Student: The target is renalase from Pseudomonas: MTVPIAIIGTGIAGLSAARALQDAGHAVHLFDKSRGSGGRMSSKRSDAVALDMGAQYFTARDRRFVNEVQRWQSNGWAEQWKPQLYNFKSGQLTPSPDEQIRWVGTPRMSAITRALLDDLPVEFGCRITEVFQGTQHWNLLDADGGNHGPFSHVIIATPAPQATALLAAAPKLASAAAGVKMDPTWAIALAFDKPLDTPMEGCFVQDSPLDWLARNRSKPGRDTTLDTWVLHATSAWSKAHLDLPKEAVIEHLHGAFAELLHSAMPAPSFSWRTVGSTRAHRAAMNSACWPTPTWACSSVVTGASPAGWKVPG
The starting minibinder is: MDDDDEKELGIVLVFDKNGKLKAILLADIYEDKKGRVIKIIVIDSENGKKTIDIKDYKIKIIYIQ

Predicted structure:
């Protein structure tokens, strides 16, 4: 029996690696600093509203990945999302249907990662702070001083800034991780007691503080008690407004949404407030929309060698 | 639009014909318009980027972007 392979982070990239290794007969051990959230965003106030604040959908091109997504569908963890799509540019909101197949997790995006976690040996609530090597193996230190190992390989599937910090033993990989550009994106959710009077269910937005918006109830399996919308700001707007309080961000983006609809009012019932926002990396809206660049850190210390990999020649 | 410049960062799991793991690699993955992998450039912790010969191996690619 070989020693297990360590995987730091339980986002979709980490879980996909773990499954591939386990299916090939290799032992894995996963670590995540979160307490059982499965890499989800997370506020307790997100019960009906905030779970889809980051990635809005994903696509699949590779045949092996298409087969995997279809397996998720047959198990009830994913479903096609067929929104009535619009474009907004130059003050005009116009229908923009396309032929792109879009997938979402059901009843929430996190359903996929929670299902993939089943039976994997994960140590939650364990923040790894250092990756270091022994003679022919790797060890991990956690924030509480715990030592984990030995491991034959380490996969770091955390966001690029966290991965860069863990890559001290592999400077070339640290440089690759540090070179990943992280574009901030404000996201908010707005919930309305009465459905907004619009056929729109998704919109690619130009010439606005908004970049994208989606109607949560148009996705399969979502709670429809409220008409909830998720709004993403552009990267440029988000960078310019990183220091705004959450309430001011919500106010700005709500105003942009109202302007986009040309409604005398999307009457935000003023009893309708406002759901949290996250600074998210730009949501990928095409073939690479899942996962976001925050997963680039999967790119890290993988070998038993202190100096990195040597491919037999 | 720029598919000739499209590269994706990924983890490449390399298995021999018996299913034994031989390598876990960080790489830039290049695909054609049909989604087929046409080139893999490994980011080596010692030597920077290099192209690998994978003809005797099975690979699994985990995209991270």
């Amino acid at each position: 029996m070989t020693v297990p392979i360590a995987i730091i982070g339980t986002g979709i990239a980490g879980l996909s690696a773990a499954r591939a290794l386990q299916d090939a007969g290799h032992a894995v051990h996963l670590f995540d600093k979160s307490r059982g959230s499965g890499g989800r965003m997370s506020s307790k106030r997100s019960d009906a509203v905030a779970l889809d604040m980051g990635a809005q959908y994903f696509t699949a091109r590779d045949r092996r990945f298409v087969n995997e997504v279809q397996r998720w569908q047959s198990n009830g963890w994913a479903e096609q999302w067929k929104p009535q799509l619009y474009n907004f540019k130059s003050g005009q909101l116009t229908p923009s249907p396309d032929e792109q197949i879009r997938w979402v997790g059901t009843p929430r995006m996190s359903a996929i990662t929670r299902a993939l976690l089943d039976d994997l040996p994960v140590e939650f609530g364990c923040r790894i702070t250092e990756v270091f090597q022994g003679t022919q193996h790797w060890n991990l230190l956690d924030a509480d001083g715990g030592n984990h190992g030995p491991f034959s390989h380490v996969i770091i599937a955390t966001p690029a800034p966290q991965a860069t910090a863990l890559l001290a033993a592999a400077p070339k990989l640290a440089s690759a991780a540090a070179g990943v550009k992280m574009d901030p994106t404000w996201a908010i959710a707005l919930a309305f007691d009465k459905p907004l009077d619009t056929p729109m269910e998704g919109c690619f937005v130009q010439d606005s503080p908004l970049d994208w918006l989606a109607r949560n109830r148009s996705k399969p399996g979502r709670d429809t008690t409220l008409d909830t919308w998720v709004l993403h700001a552009t990267s440029a707007w988000s960078k310019a407004h990183l220091d705004l309080p959450k309430e001011a961000v919500i106010e700005h983006l709500h105003g942009a949404f109202a302007e986009l609809l040309h409604s005398a009012m999307p009457a935000p019932s003023f009893s309708w407030r406002t759901v949290g926002s996250t600074r998210a990396h730009r949501a990928a809206m095409n073939s690479a929309c899942w996962p976001t660049p925050t997963w680039a850190c999967s790119s890290v210390v993988t070998g038993a060698s202190p100096a990195g990999w040597k491919v037999p020649g | 639009m720029d598919d000739d410049d499209e590269k994706e960062l990924g983890i490449v799991l390399v298995f021999d014909k018996n299913g034994k793991l031989k390598a876990i690699l960080l790489a830039d993955i290049y695909e054609d318009k049909k989604g087929r992998v046409i080139k893999i450039i490994v980011i080596d912790s010692e030597n920077g980027k290099k192209t690998i010969d994978i003809k005797d191996y099975k690979i699994k690619i985990i995209y991270i972007q």

Tutor: All structures and outcomes here are computed predictions about the interface, not measurements.

Student: The first round pairs E8R and I62L, both on binder strands. Glu8 has no lasting contact, while Ile62 rests on the target's helical Ala13 and Ala17. Is the variant predicted to bind worse?

Tutor: Yes, far worse, with no reliable placement on the target. Leucine may fit the alanines poorly, but the charge reversal could equally be responsible.

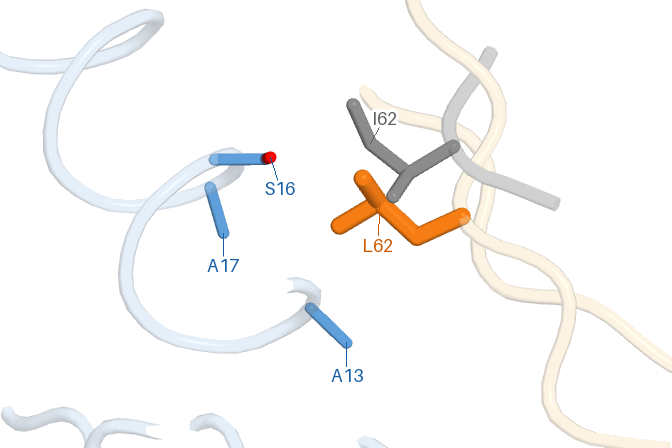
I62L beside target Ala13, Ser16 and Ala17, with the old side chain gray, the new one orange and target residues blue. Dashes in these pictures mark polar contacts in a single prediction; the text counts only contacts that most of the models share.

Student: Binder Ala23, on a strand, lies against target Trp309. Does A23F retain less predicted affinity?

Tutor: Yes, less, and its docking is uncertain. There is probably too little room for a phenyl ring, so the starting sequence remains the working design.

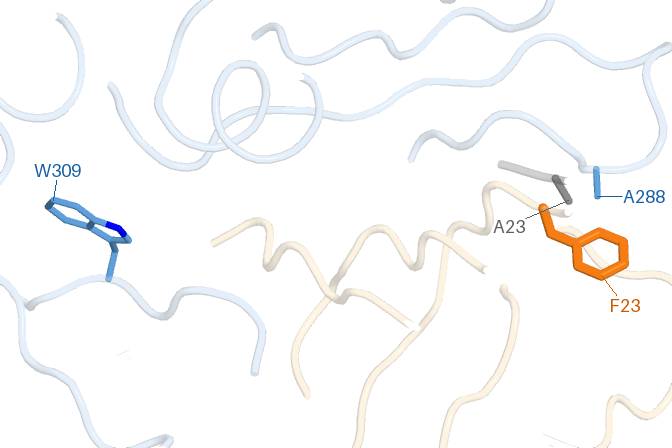
A23F with target Ala288 and Trp309.

Student: Take L9F, G19F and I64M. Binder Leu9 meets target Val180, Gly19's backbone hydrogen-bonds to target His26, and Ile64 has no regular partner. Is tighter binding expected?

Tutor: No, it is essentially unchanged. Phe19 keeps that bond and reaches target Ala24, and Met64 grazes Ser299. But Phe9 finds no partner, and contacts with target Leu173 and Ala176 disappear. Gains and losses may cancel, and the swaps are dropped.

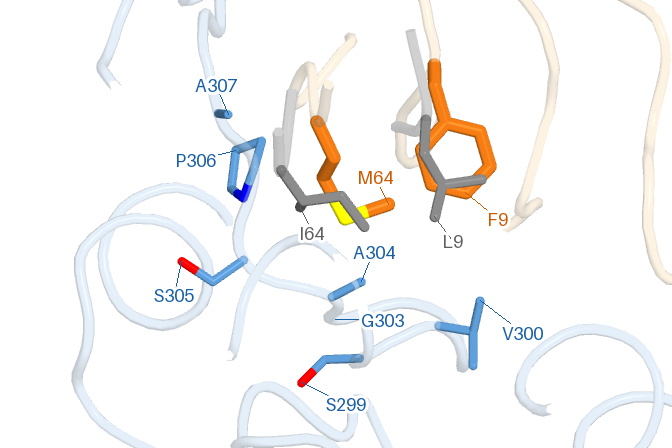
I64M and L9F with target Ser299, Val300 and the Gly303 to Ala307 stretch.

Student: I only have budget for predicted improvements. Does L13I qualify? That binder strand leucine touches target Leu21.

Tutor: It qualifies; predicted binding goes up. The binder resettles, and Ile13 reaches both Ala17 and Leu21 on the target helix. Branching nearer the backbone may suit this surface. L13I enters the working design.

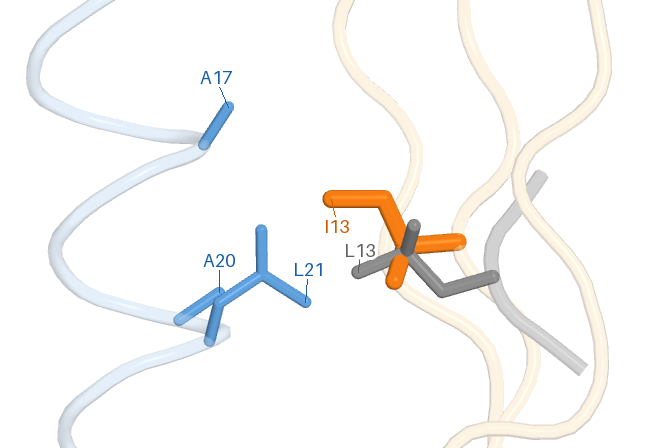
L13I with target Ala17, Ala20 and Leu21.

Student: Binder Glu31 forms a salt bridge with target Arg61, while loop residue Arg36 holds nothing. Is the modelled binder worse after E31I and R36N?

Tutor: No, better, and both stay. Ile31 lies against target Arg61 and Asp62, and Asn36 brushes Arg63. Binder Asp4, Glu6 and Asp32 also pick up contacts with Arg61. That wider grip may outweigh the lost salt bridge, though neither swap can be credited alone.

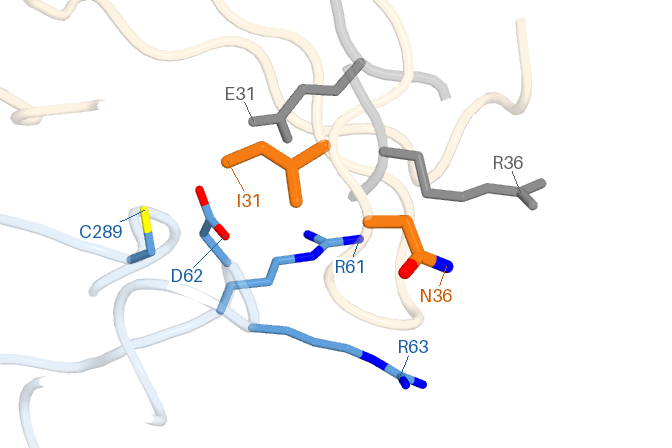
E31I and R36N with target Arg61, Asp62, Arg63 and Cys289.

Student: I13L takes binder Ile13, touching target Ala17 and Leu21, back to leucine. Is that going to bind worse in the model?

Tutor: No, about equally. Leu13 touches only Leu21, and binder Ile64 leaves target Ser298. Ile13 stays, but its advantage seems to depend on the surrounding design.

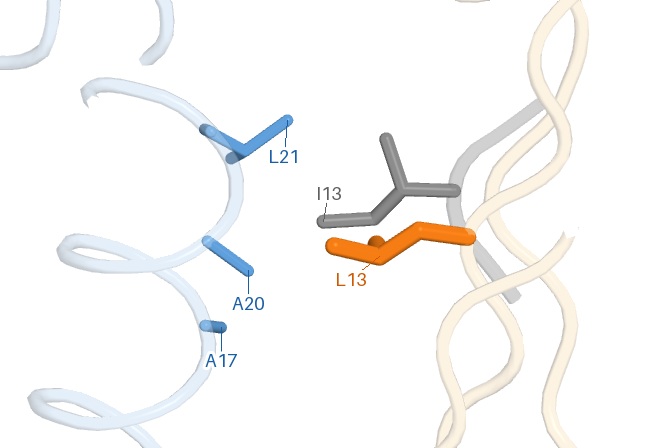
I13L with target Ala17, Ala20 and Leu21.

Student: K22P, E46P and Q65I all fall in binder loops. Lys22 has no stable contact, Glu46 grazes target Lys172, and Gln65 skims Arg279, Arg282, Pro291 and Trp295. Does the variant retain less computed affinity?

Tutor: Yes, far less. Pro22 just reaches target His153, Pro46 sits against Lys172, and Ile65 settles on Phe58 and Trp290. Meanwhile, binder Asp4 and Asp32 lose their bonds to Arg61, and binder Leu21 leaves target Leu21. The repositioning may cost more than the new contacts repay.

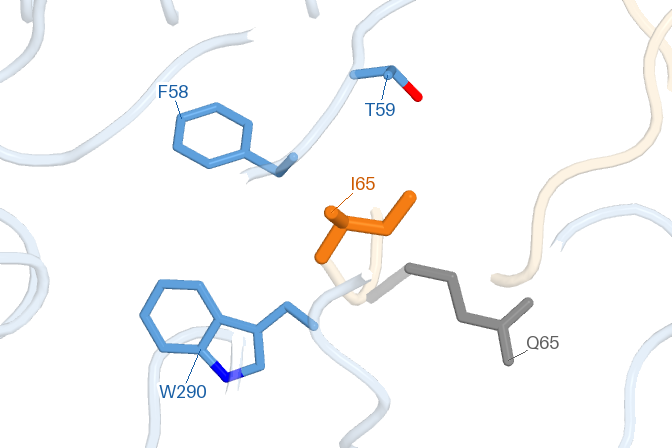
Q65I with target Phe58, Thr59 and Trp290, the old binder overlaid on the new pose.

Student: Consider E6H, E8N and Y63E. Binder Glu6 salt-bridges target Arg61 and hydrogen-bonds to Ala288's backbone. Glu8 skims Arg282, Ser287 and Ala288, while Tyr63 hydrogen-bonds to target Asp62 and leans on it and Cys289. Is binding predicted to tighten?

Tutor: No, it weakens. None of the replacements holds a contact, and the Asp4 and Asp32 bonds to Arg61 go too. Histidine is a poor partner for arginine, and glutamate could repel Asp62, but the causes are entangled.

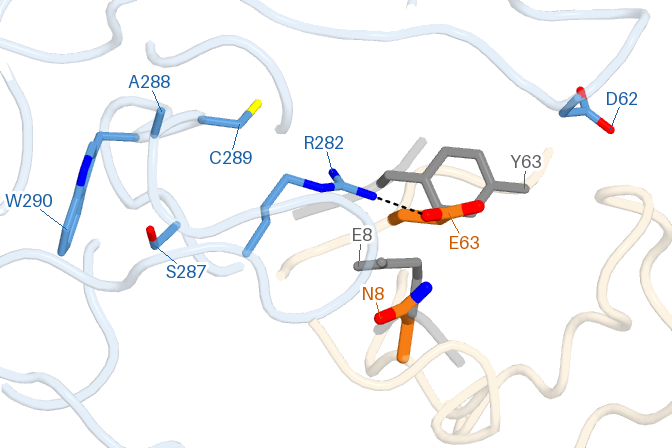
Y63E and E8N with target Asp62, Arg282 and Ser287 to Trp290.

Student: Do K22P, I64G and Q65I fit my budget for predicted gains? Binder Lys22 is still unengaged, Ile64 rests on target Ser298, and Gln65 makes only glancing contacts.

Tutor: They do; predicted binding rises, and all three join the working design. Pro22 nestles among target Ile5, His26 and His153, with a backbone hydrogen bond to His153. Gly64 and Ile65 touch only lightly, around target Ala296. The binder gains Ser152 and Phe65 as partners, while losing backbone bonds to His26 and Arg61 and the contact between the two Leu21 residues.

K22P and Q65I also appeared in the much poorer variant with E46P, so context matters. Perhaps glycine frees the tail and lets Pro22 seat.

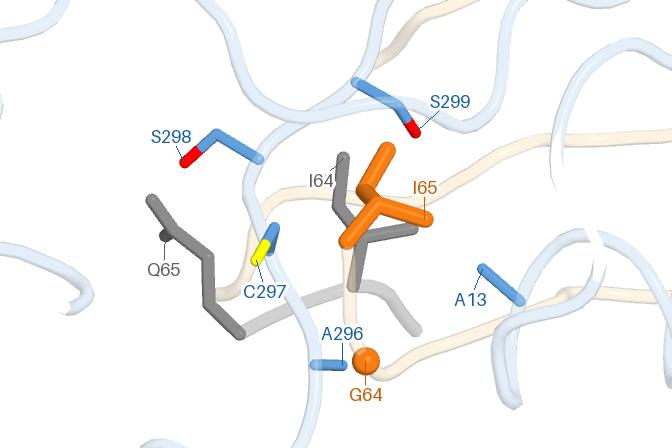
Q65I and I64G with target Ala13 and Ala296 to Ser299, the old binder overlaid on the new pose.

Student: Binder Val14 grazes target Gly308, Pro22 occupies that site by His153, and Glu46 skims Lys172. Is the predicted binder worse after V14Y, P22Q and E46A?

Tutor: Yes, worse. Tyr14 reaches target Pro312 and Ala46 still skims Lys172, but Gln22 keeps none of proline's contacts. Binder Leu21 slides from target Ser152 toward Leu21 and His26. Losing proline's compact, rigid ring is a plausible cause, though not an isolated one.

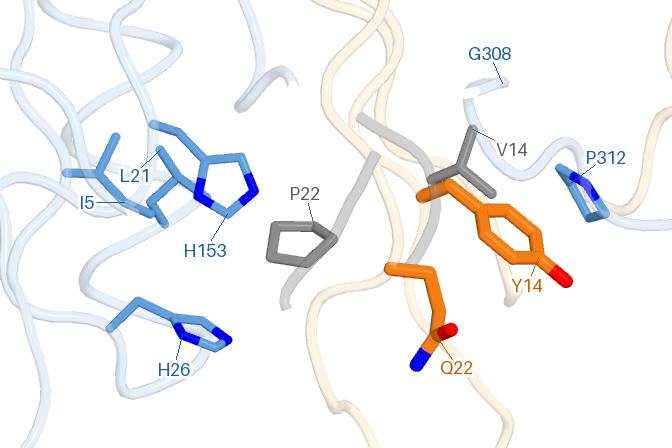
P22Q and V14Y with target Ile5, Leu21, His26, His153, Gly308 and Pro312.

Student: L9D, F15G and I31V alter the binder's strands. Leu9 now lacks a partner, Phe15 covers target Ala24, and Ile31 meets Arg61 and Asp62. Is the variant expected to bind worse?

Tutor: Yes, much worse, and no dependable complex emerges. All three remove nonpolar surface, and aspartate and glycine are poor strand formers, so the fold itself may suffer.

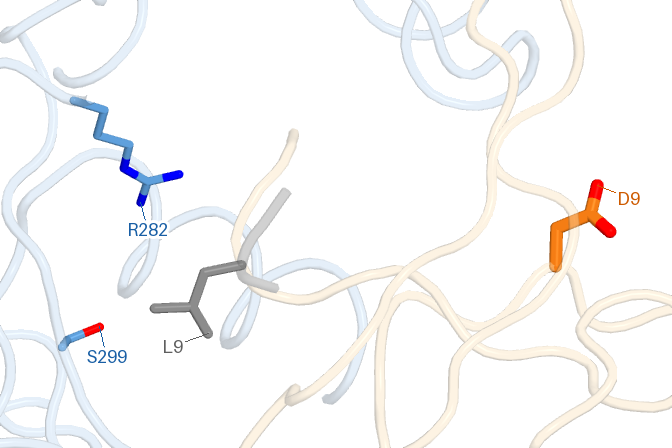
L9D with target Arg282 and Ser299, the variant overlaid on the earlier design's pose.

Student: In the binder's loops, Asp3 has no steady partner and Glu46 only brushes target Lys172. Do D3E and E46P leave less predicted affinity?

Tutor: Yes, less. Glu3 stays unengaged, Pro46 still brushes Lys172, and binder Phe15 gains target His26. These contacts don't explain the decline. Proline might strain the loop, but it never appears alone.

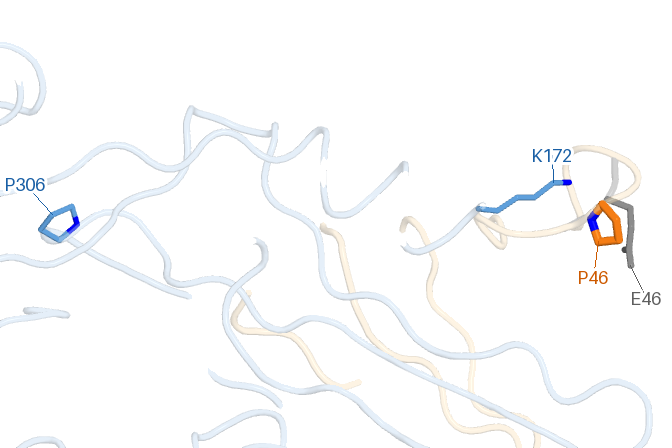
E46P with target Lys172 and Pro306.

Student: What about D3G, L9Y and I31L? Binder Asp3 and Leu9 are unengaged, while Ile31 spans target Arg61 and Asp62. Is modelled binding tighter?

Tutor: No, weaker. Gly3 and Tyr9 find no partners, and Leu31 keeps only Asp62. Binder Glu8 gains a salt bridge to Arg61, but Asp4's bond and Glu6's packing there vanish. Isoleucine's shape may help organize this patch, although the other swaps could matter.

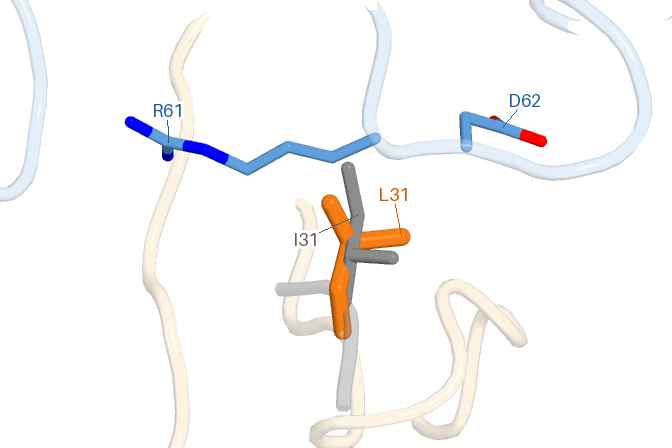
I31L with target Arg61 and Asp62.

Student: Do D5L, L21Q and K50Q qualify as a predicted improvement? In the binder's loops, Asp5 grazes target Arg61, Leu21 lies against Ser152 and His153, and Lys50 rests on Trp309.

Tutor: They don't; predicted binding is flat. Leu5 has no lasting contact and Gln50 only skims Trp309. Gln21 stays against His153 and hydrogen-bonds to Ser152, suggesting that this spot accepts a polar side chain.

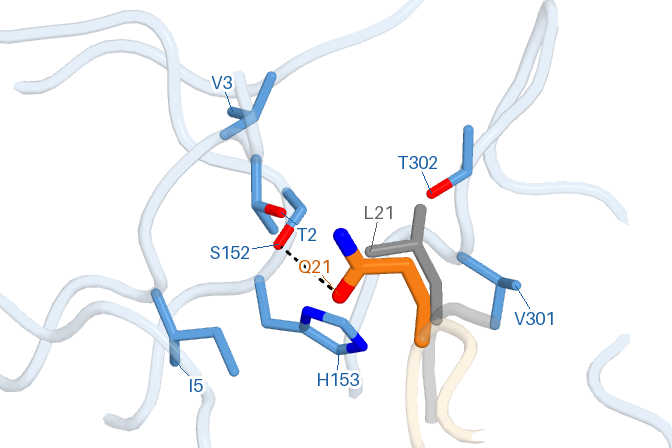
L21Q with target Thr2, Val3, Ile5, Ser152, His153, Val301 and Thr302.

Student: Which design comes out best overall?

Tutor: The working design carrying L13I, K22P, E31I, R36N, I64G and Q65I. It is predicted to bind far better than the start, with a confidently modelled interface: MDDDDEKELGIVIVFDKNGKLPAILLADIYIDKKGNVIKIIVIDSENGKKTIDIKDYKIKIIYGI

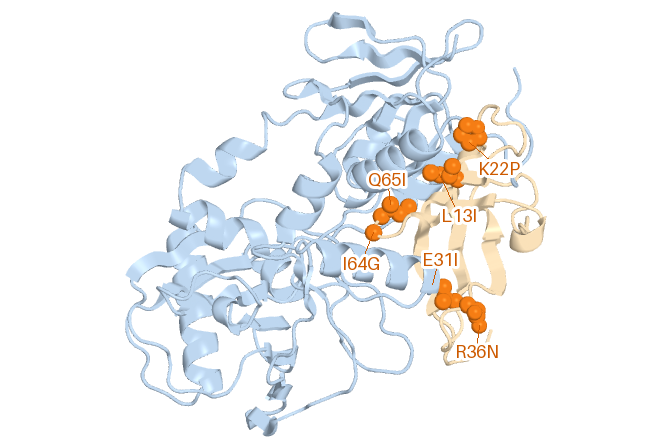
The whole final complex, with the target pale blue, the binder pale orange and side chains that differ from the start as orange spheres.

Student: What does this target want from a binder?

Tutor: The predictions favor nonpolar side chains along the target helix from Ala13 to Ala24, supplied by binder Ile13, Phe15 and Ile62, with leucine also tolerated at 13. Binder Pro22 and Ile24 cover target Ile5 and His153, and binder Leu26 meets Leu173.

Around target Arg61 to Arg63, they favor a mixture: an acid at binder position 6, isoleucine at 31, and hydrogen bonds from Asn36, Tyr63 and nearby backbone.

The clearest thing to avoid is bulk at binder position 23. Variants with proline at 46, or without Glu6 and Tyr63, Phe15, Pro22, Ile31 or Ile62 once these were in place, also fare worse in the predictions. Those warnings are less certain, because the swaps came in groups.